Mutations in a minibinder against formate dehydrogenase subunit delta

The target, formate dehydrogenase subunit delta from Actinomycetota: MSDPATLVRMVNQIAANVAHHPHDQAVAEITKHLRATWPLSMRVDLVAYVDGGGLDLTPLAADAAEQLRVGDAKP

The starting 76-residue minibinder: GVSLEELFAAIYHLARLAEGDPRDPREVERIRREARGWPRRDRRYLREAVRIFRDRAKDRRAYLILRELLRELERD

The predicted pose of the binder on its target:
């Protein structure tokens, strides 16, 4: 199980890399990166942390995690 | 700073390696060399990803390759 603090730091770093893009584009870019490179278990751990409050996520990173949840729930 | 494309390509290659896909070992060395020029926070992201991928590697060869890469990244 990945340490939640590590996952939060990682997604916040990706969010920072695209923060100058329009919001919806940046959210899509973060989500695409996570799906392409993070194993499912790692993505599940991030979503679980967000469900528990997600206190240290920036707004952009939190929106990407929510989009990730919706996409991963699809069959 | 490093572009999202450069970061994505490096992380994707290592993720595939960790999942057991055959990968050119010269690519791992190229990633190591290129990362030396990355900003500190991008290098930190790479290091943290490699640690997780090592711990979840599907086979011993991938584990050992990622372990060595992590040791080198920690030295820098």
């Amino acid at each position: 199980m990945s340490d939640p603090a590590t996952l939060v730091r990682m997604v916040n770093q990706i969010a920072a890399n695209v923060a100058h893009h329009p919001h919806d584009q940046a959210v899509a870019e973060i989500t695409k990166h996570l799906r392409a490179t993070w194993p499912l278990s790692m993505r599940v751990d991030l979503v679980a942390y967000v469900d528990g409050g997600g206190l240290d996520l920036t707004p952009l990173a939190a929106d990407a995690a929510e989009q990730l949840r919706v996409g991963d729930a699809k069959p | 700073g490093v572009s999202l494309e450069e970061l994505f390509a490096a992380i994707y290659h290592l993720a595939r390696l960790a999942e057991g896909d055959p990968r050119d070992p010269r690519e791992v060395e190229r990633i190591r060399r290129e990362a030396r020029g990355w900003p500190r926070r991008d290098r930190r992201y790479l290091r943290e990803a490699v640690r997780i991928f090592r711990d979840r590697a599907k086979d011993r060869r991938a584990y050992l390759i990622l372990r060595e890469l992590l040791r080198e990244l920690e030295r820098d």

The target site is mostly helical, with nonpolar Met10, Ile14 and Met42 among polar Arg9, Gln13, Asn17, His33 and Thr37, and a loop carrying Trp38 and Pro39. The binder meets it with its first and third helices. All structures and binding outcomes here are computed, and none has been tested experimentally. Each variant is built on the best design so far, the incumbent, and compared with it.

The variant p.Tyr12Asp + p.Glu48Trp + p.Phe53Asn is a far poorer predicted binder than the starting design. Binder Glu48, in helix 3, had formed a salt bridge with target Arg9, which tryptophan cannot replace. The other mutations put polar groups where rings grazed target Thr37. No reliable binding pose emerges, so the new contacts are unknown.

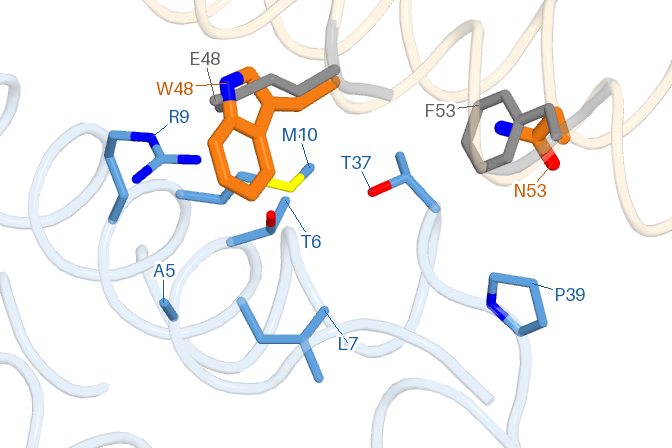
p.Glu48Trp and p.Phe53Asn are laid onto the earlier pose near target Arg9 and Pro39, with old side chains gray, new ones orange and target residues blue. Each close-up shows one of several predicted models, with close polar atoms joined by dashes; the text goes by what most predictions agree on, which may be fewer bonds.

With p.Tyr45Lys + p.Glu48Val, predicted affinity is much lower, and the placement is again uncertain. Binder Tyr45, in helix 3, lay against target Met10, Gln13, Ile14 and His33 and hydrogen-bonded to His33 and Trp38. Lysine offers no ring for this largely nonpolar patch, while valine removes the salt bridge.

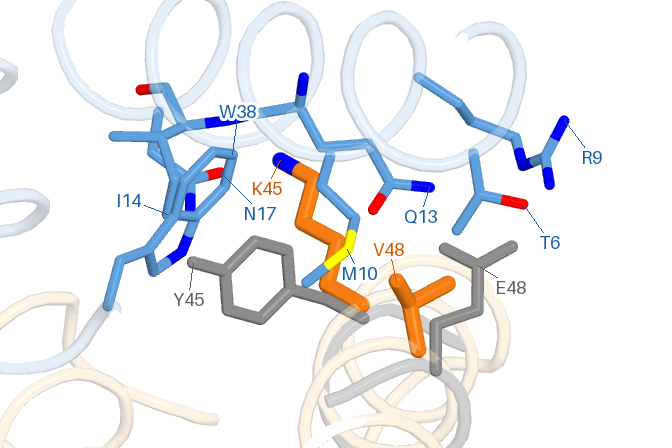
p.Tyr45Lys and p.Glu48Val are laid onto the earlier pose near target Arg9, Met10 and Ile14.

Under p.Phe8Tyr + p.Tyr45Lys + p.Ile52Met, the modelled interface deteriorates sharply, leaving no dependable pose. Binder Phe8, in helix 1, had rested on target His33, Ala36 and Thr37, and binder Ile52 on target Met10 and Met42. Both replacements are fairly conservative, making the lost Tyr45 the likeliest cause.

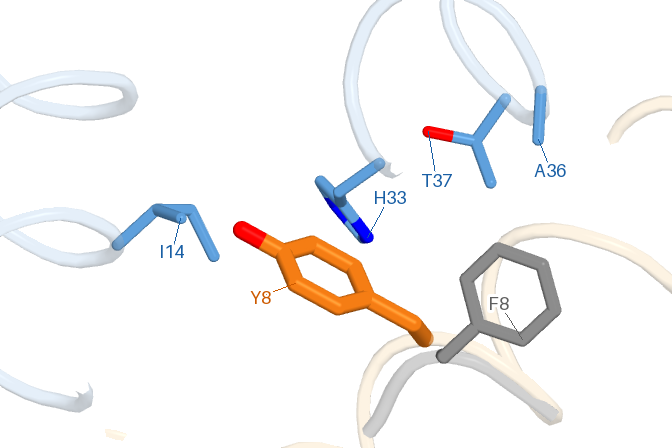
p.Phe8Tyr is laid onto the earlier pose near target His33, Ala36 and Thr37.

The pair p.Phe8Gly + p.Tyr12Leu gives a far better predicted binder and becomes the incumbent. Binder Gly8 only brushes target His33 and Thr37, and binder Leu12 stays as peripheral as the tyrosine. Elsewhere, binder Arg41 gains contact with target Ala16, and binder Phe53 with target Pro39. Shedding bulk from helix 1 may let the binder settle more favorably, though neither mutation is tested alone.

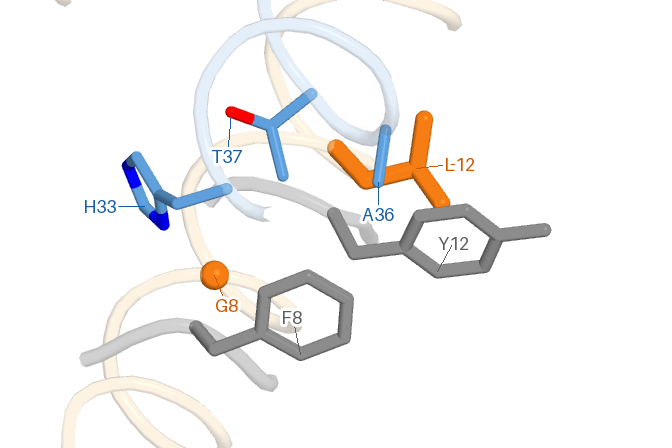
p.Phe8Gly and p.Tyr12Leu are shown beside target His33, Ala36 and Thr37.

For p.Gly8Leu + p.Ala15Met, predicted affinity falls steeply and no convincing pose is found. Both mutations enlarge helix 1 side chains facing the target, one by its His33 and Thr37, the other against its Pro39. Crowding is plausible, but unconfirmed.

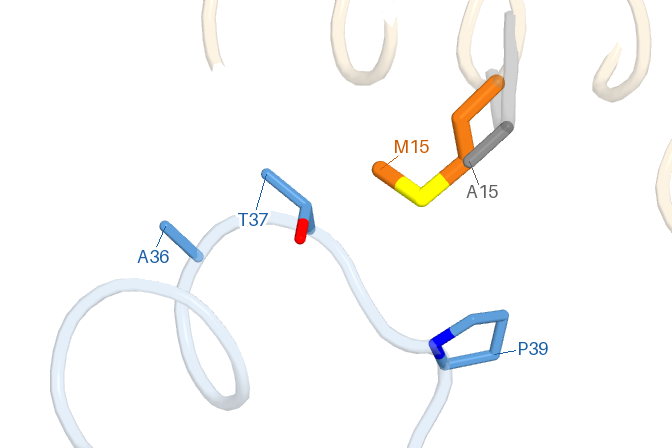
p.Ala15Met is shown near target Ala36, Thr37 and Pro39.

With p.Val2Leu + p.Ala15Arg + p.Glu48Asp, the modelled interface improves, and all three mutations are carried forward. Binder Arg15 keeps the contact with target Pro39 and adds a hydrogen bond to the target's Thr37 backbone, so a long side chain can fit here. The shorter Asp48 preserves the salt bridge, and Leu2 retains a backbone hydrogen bond to target Asn17. Binder Leu4 also gains packing against target Ile30 and a backbone hydrogen bond with His33.

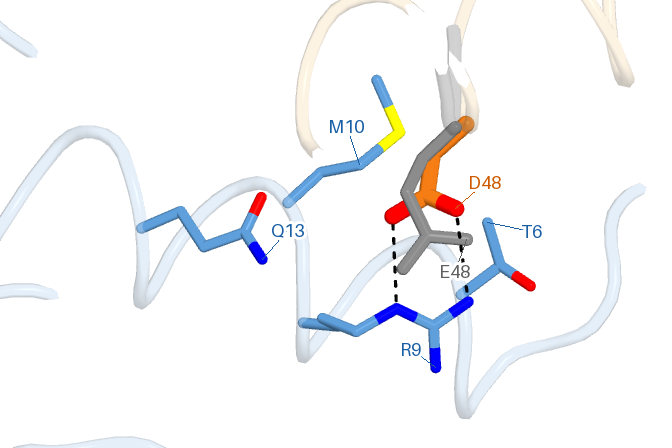
p.Glu48Asp is shown with target Thr6, Arg9 and Met10.

Restoring starting residues through p.Leu2Val + p.Gly8Phe + p.Arg15Ala yields a much poorer predicted binder. Binder Phe8 lies on target His33, but residues 2 and 15 lose their hydrogen bonds, and binder Leu4 leaves target Ile14, Glu29 and Ile30. Since Val2 and Ala15 served an earlier incumbent, the ring may be what displaces the start of helix 1.

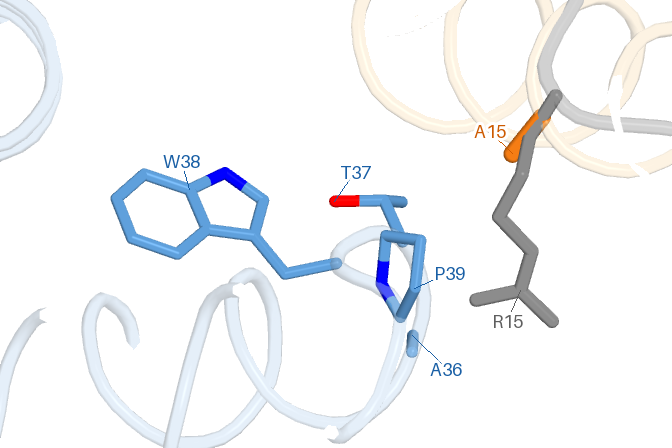
p.Arg15Ala is shown beside target Thr37, Trp38 and Pro39.

Predicted affinity is far lower for p.Arg41Asn + p.Ile52Met + p.Arg56Lys, which adopts a different pose. Along binder helix 3, residue 41 loses target Ala16, and residue 52 moves from target Met42 to Thr37, Trp38 and Pro39. Binder Arg56 had hydrogen-bonded to target Ser2 and Ser41 and paired with Asp45; lysine instead bonds to the target's Ala36 backbone. Which mutation drives the shift is unclear.

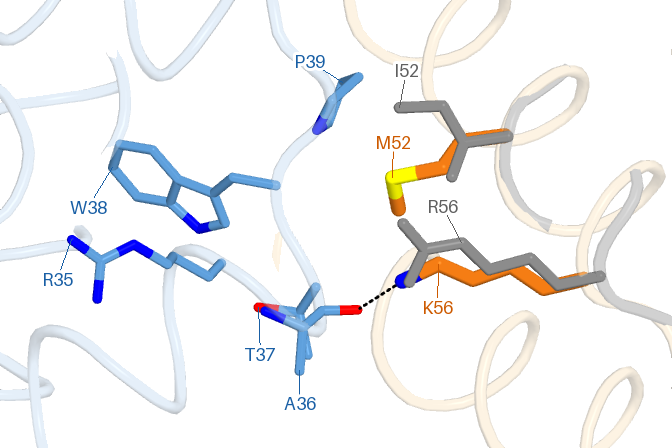
p.Ile52Met and p.Arg56Lys are shown near target Ala36, Thr37 and Pro39, with the old binder laid onto the new pose.

The combination p.Leu7Ala + p.Ile11Val + p.Asp48Lys is a far poorer predicted binder, without a trustworthy pose. Lysine would face target Arg9 with a like charge, probably turning attraction into repulsion. The helix 1 mutations also trim binder Ile11, which rested on target Thr37, and the lightly engaged Leu7.

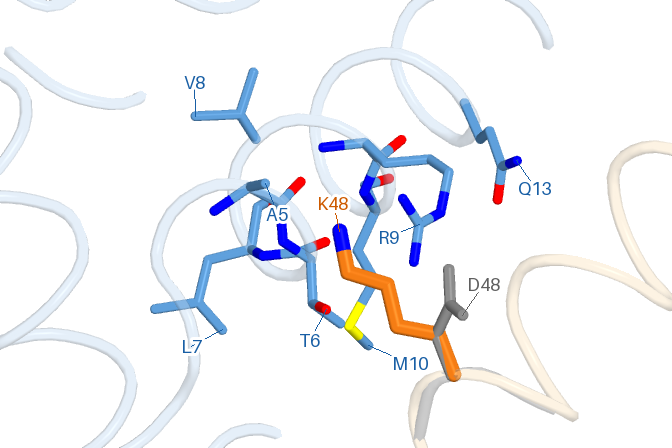
p.Asp48Lys is laid onto the earlier pose near target Thr6, Arg9 and Met10.

With p.Gly8Phe + p.Ile11Thr + p.Arg56Glu, the modelled interface deteriorates. Binder Thr11 still meets target Thr37, while binder Glu56 keeps a hydrogen bond to target Ser41 but cannot pair with Asp45. Binder Phe8 regains its original contacts, and Leu4 again loses target Ile30, along with its bond to His33, suggesting that the two binder residues compete.

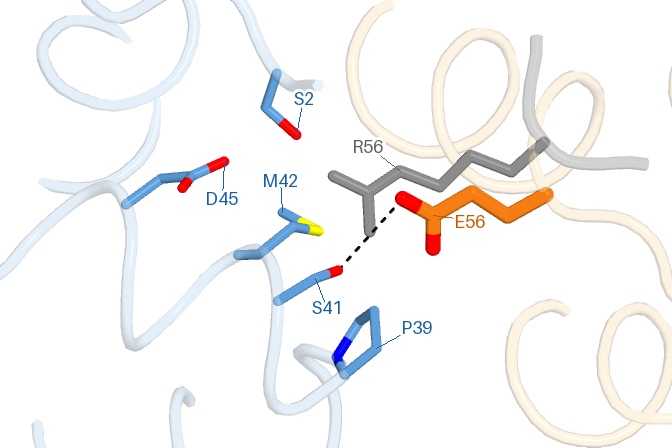
p.Arg56Glu is shown with target Ser2, Ser41 and Asp45.

The variant p.Gly1His + p.Arg41Gly + p.Arg56Met has higher predicted affinity and becomes the incumbent. At the binder's previously unengaged N-terminus, His1 lies against target Asn17 and hydrogen-bonds to it. Binder Gly41 gives up target Ala16, and binder Met56 trades arginine's polar contacts for nonpolar packing on target Pro39. The salt bridge to target Asp45 thus appears dispensable, although credit for the gain cannot be divided.

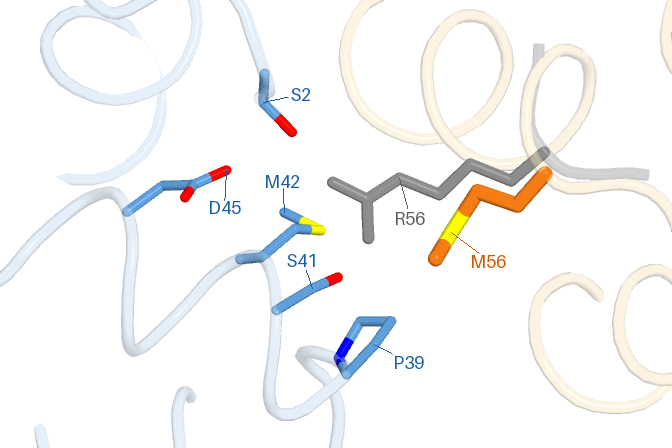
p.Arg56Met is shown with target Pro39, Ser41 and Asp45.

Predicted affinity drops greatly with p.Leu4Val + p.Gly41Ala + p.Tyr45Phe. Binder Phe45 keeps target Met10, Gln13 and Ile14 but, lacking a hydroxyl, loses the hydrogen bonds to His33 and Trp38. The shorter binder Val4 no longer reaches target Ile14, Glu29 or Ile30, while binder Ala41, like glycine, just grazes target Gln13. Both the hydroxyl and leucine's reach probably matter.

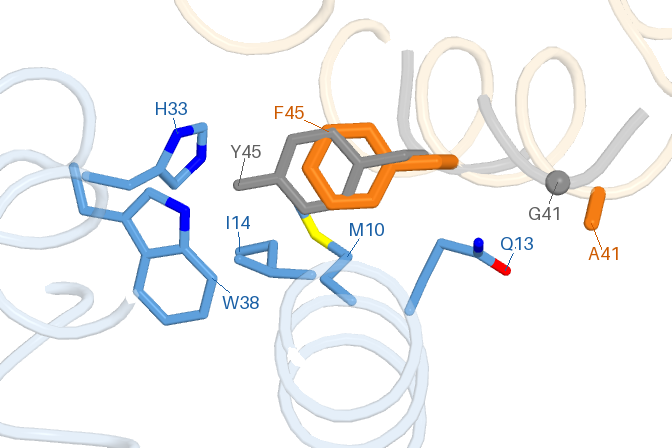
p.Tyr45Phe and p.Gly41Ala are shown near target Gln13, His33 and Trp38.

A much poorer predicted binder results from p.Leu4Asn + p.Asp48Trp, which cannot be placed reliably. Polar asparagine is an unlikely match for target Ile14, Val18 and Ile30, which binder Leu4 covered, and tryptophan removes the partner of target Arg9.

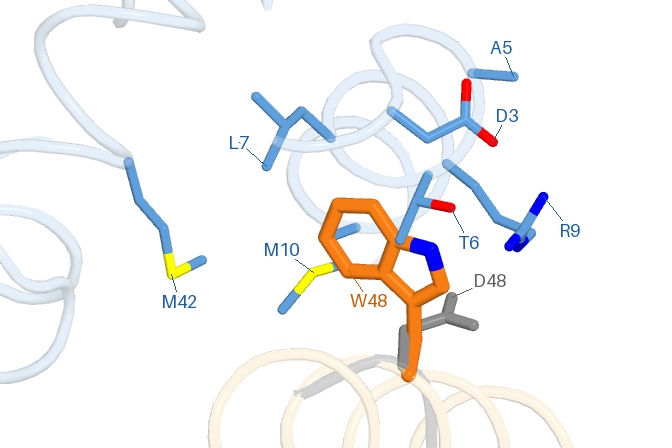
p.Asp48Trp is laid onto the earlier pose near target Thr6, Arg9 and Met10.

For p.Leu7Asn + p.Ala49Met + p.Ile52Leu, the modelled interface deteriorates greatly. In helix 3, Met49 now reaches target Met10, Trp38 and Met42, and Leu52 adds target Ser2 and Met10. However, binder Asn7 disengages, and hydrogen bonds vanish between binder Leu4 and target His33 and between binder Asp42 and target Asn17. The added packing may come at the expense of fit elsewhere.

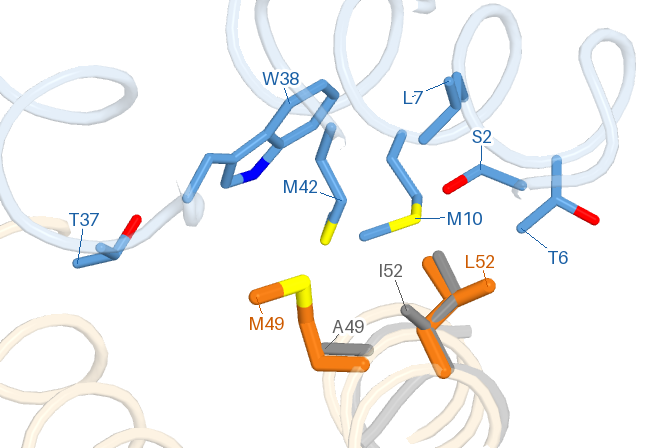
p.Ile52Leu and p.Ala49Met are shown with target Met10, Trp38 and Met42.

The set p.Leu7His + p.Tyr45Ser + p.Arg47Asp has far lower predicted affinity and no credible pose. Replacing binder Arg47 should relieve repulsion from target Arg9, but serine is too short to reproduce tyrosine's packing and hydrogen bonds. Histidine's effect at the peripheral position 7 is unknown.

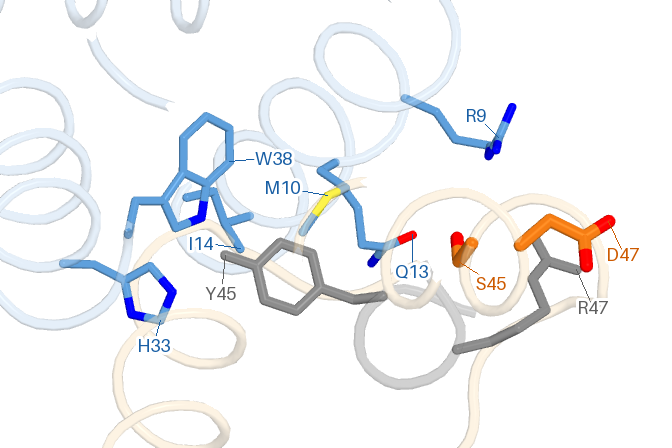
p.Tyr45Ser and p.Arg47Asp are laid onto the earlier pose near target Arg9, Met10 and His33.

With p.Arg51Lys + p.Ile52Val, predicted affinity is essentially unchanged, and the incumbent stays. Binder Arg51 sat near the like-charged target Arg9, whereas lysine merely brushes target Thr6. Binder Val52 keeps isoleucine's contact with target Met42, suggesting that a smaller branched side chain suffices.

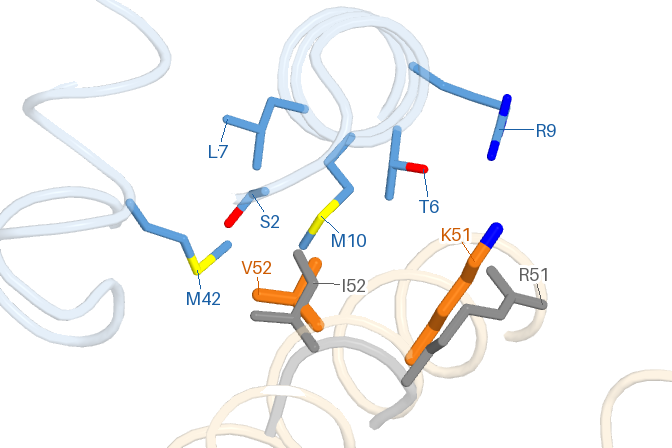
p.Ile52Val and p.Arg51Lys are shown near target Thr6, Arg9 and Met42.

The modelled interface deteriorates severely under p.Arg15Tyr + p.Tyr45Val + p.Asp48Trp, and the pose becomes uncertain. Binder Arg15, which hydrogen-bonded to the backbone of target Thr37 and Trp38, disappears together with the central tyrosine and the salt bridge. Any of these losses could contribute.

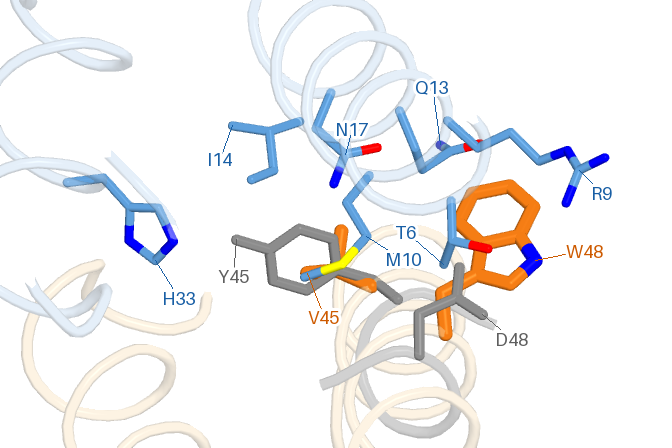
p.Tyr45Val and p.Asp48Trp are shown near target Arg9, Met10 and Ile14.

The pair p.Arg47Pro + p.Asp48Tyr makes a far poorer predicted binder, with no well-defined pose. Proline removes a positive charge near target Arg9 but probably disrupts binder helix 3, and tyrosine cannot replace aspartate's charge.

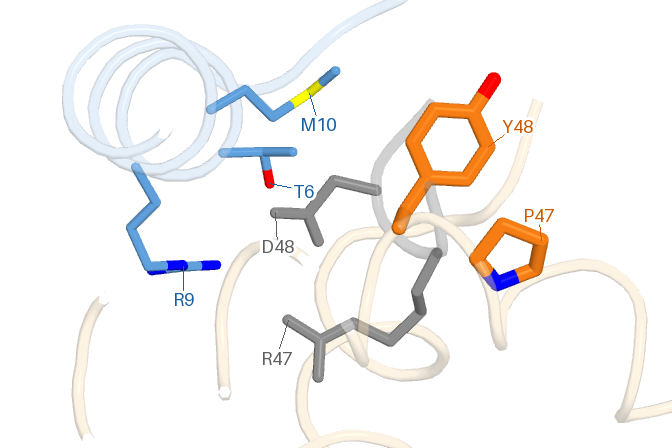
p.Asp48Tyr and p.Arg47Pro are shown near target Thr6, Arg9 and Met10.

For p.Gly8Ser + p.Leu12Ile + p.Asp48Leu, predicted affinity is much lower and the placement unreliable. The helix 1 changes are modest, at positions only skimming target Thr37. Leucine resembles aspartate in shape but is uncharged, so the lost pairing with target Arg9 is a likely cause.

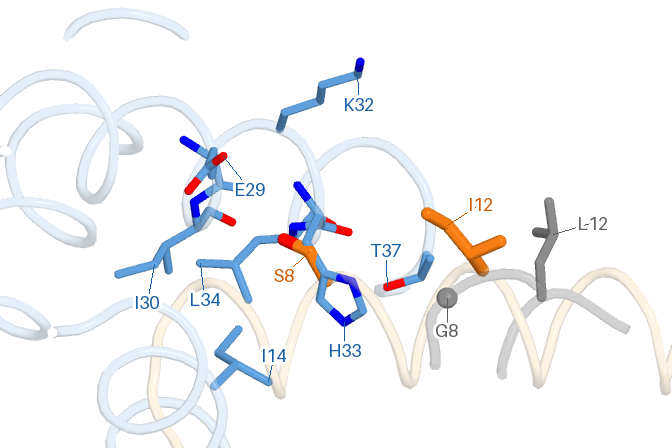
p.Gly8Ser and p.Leu12Ile are laid onto the earlier pose near target His33 and Thr37.

The best design overall is a far better predicted binder than the start, with a confidently modelled interface. It carries p.Gly1His + p.Val2Leu + p.Phe8Gly + p.Tyr12Leu + p.Ala15Arg + p.Arg41Gly + p.Glu48Asp + p.Arg56Met.

Its sequence is: HLSLEELGAAILHLRRLAEGDPRDPREVERIRREARGWPRGDRRYLRDAVRIFRDMAKDRRAYLILRELLRELERD

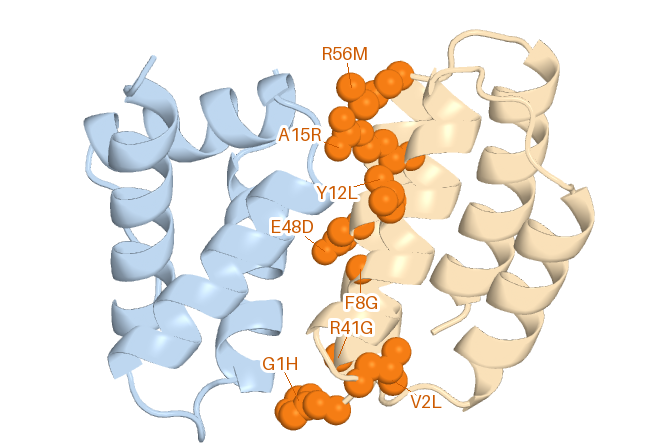
The whole final complex shows the target in pale blue, the binder in pale orange and side chains that differ from the start as orange spheres.

The predictions favor tyrosine at binder position 45, its ring on target Met10 and Ile14 and its hydroxyl available to His33 and Trp38, and an acid at position 48 facing target Arg9. In helix 1 they favor leucine at 4 against target Ile14, Val18 and Ile30, glycine at 8, and arginine at 15 to reach the backbone of target Thr37 and Trp38. Around these, binder His1, the Leu2 backbone and Asp42 hydrogen-bond to target Asn17, while nonpolar binder residues cover target Thr37 (Ile11), Met42 (isoleucine or valine at 52) and Pro39 (Phe53 and Met56).

The predictions disfavor replacing Tyr45, neutralizing or reversing the charge at 48, shortening Leu4 or making it polar, and adding bulk at 8. Because every variant combines mutations, these preferences are inferred from recurring patterns, and none is established for a single residue.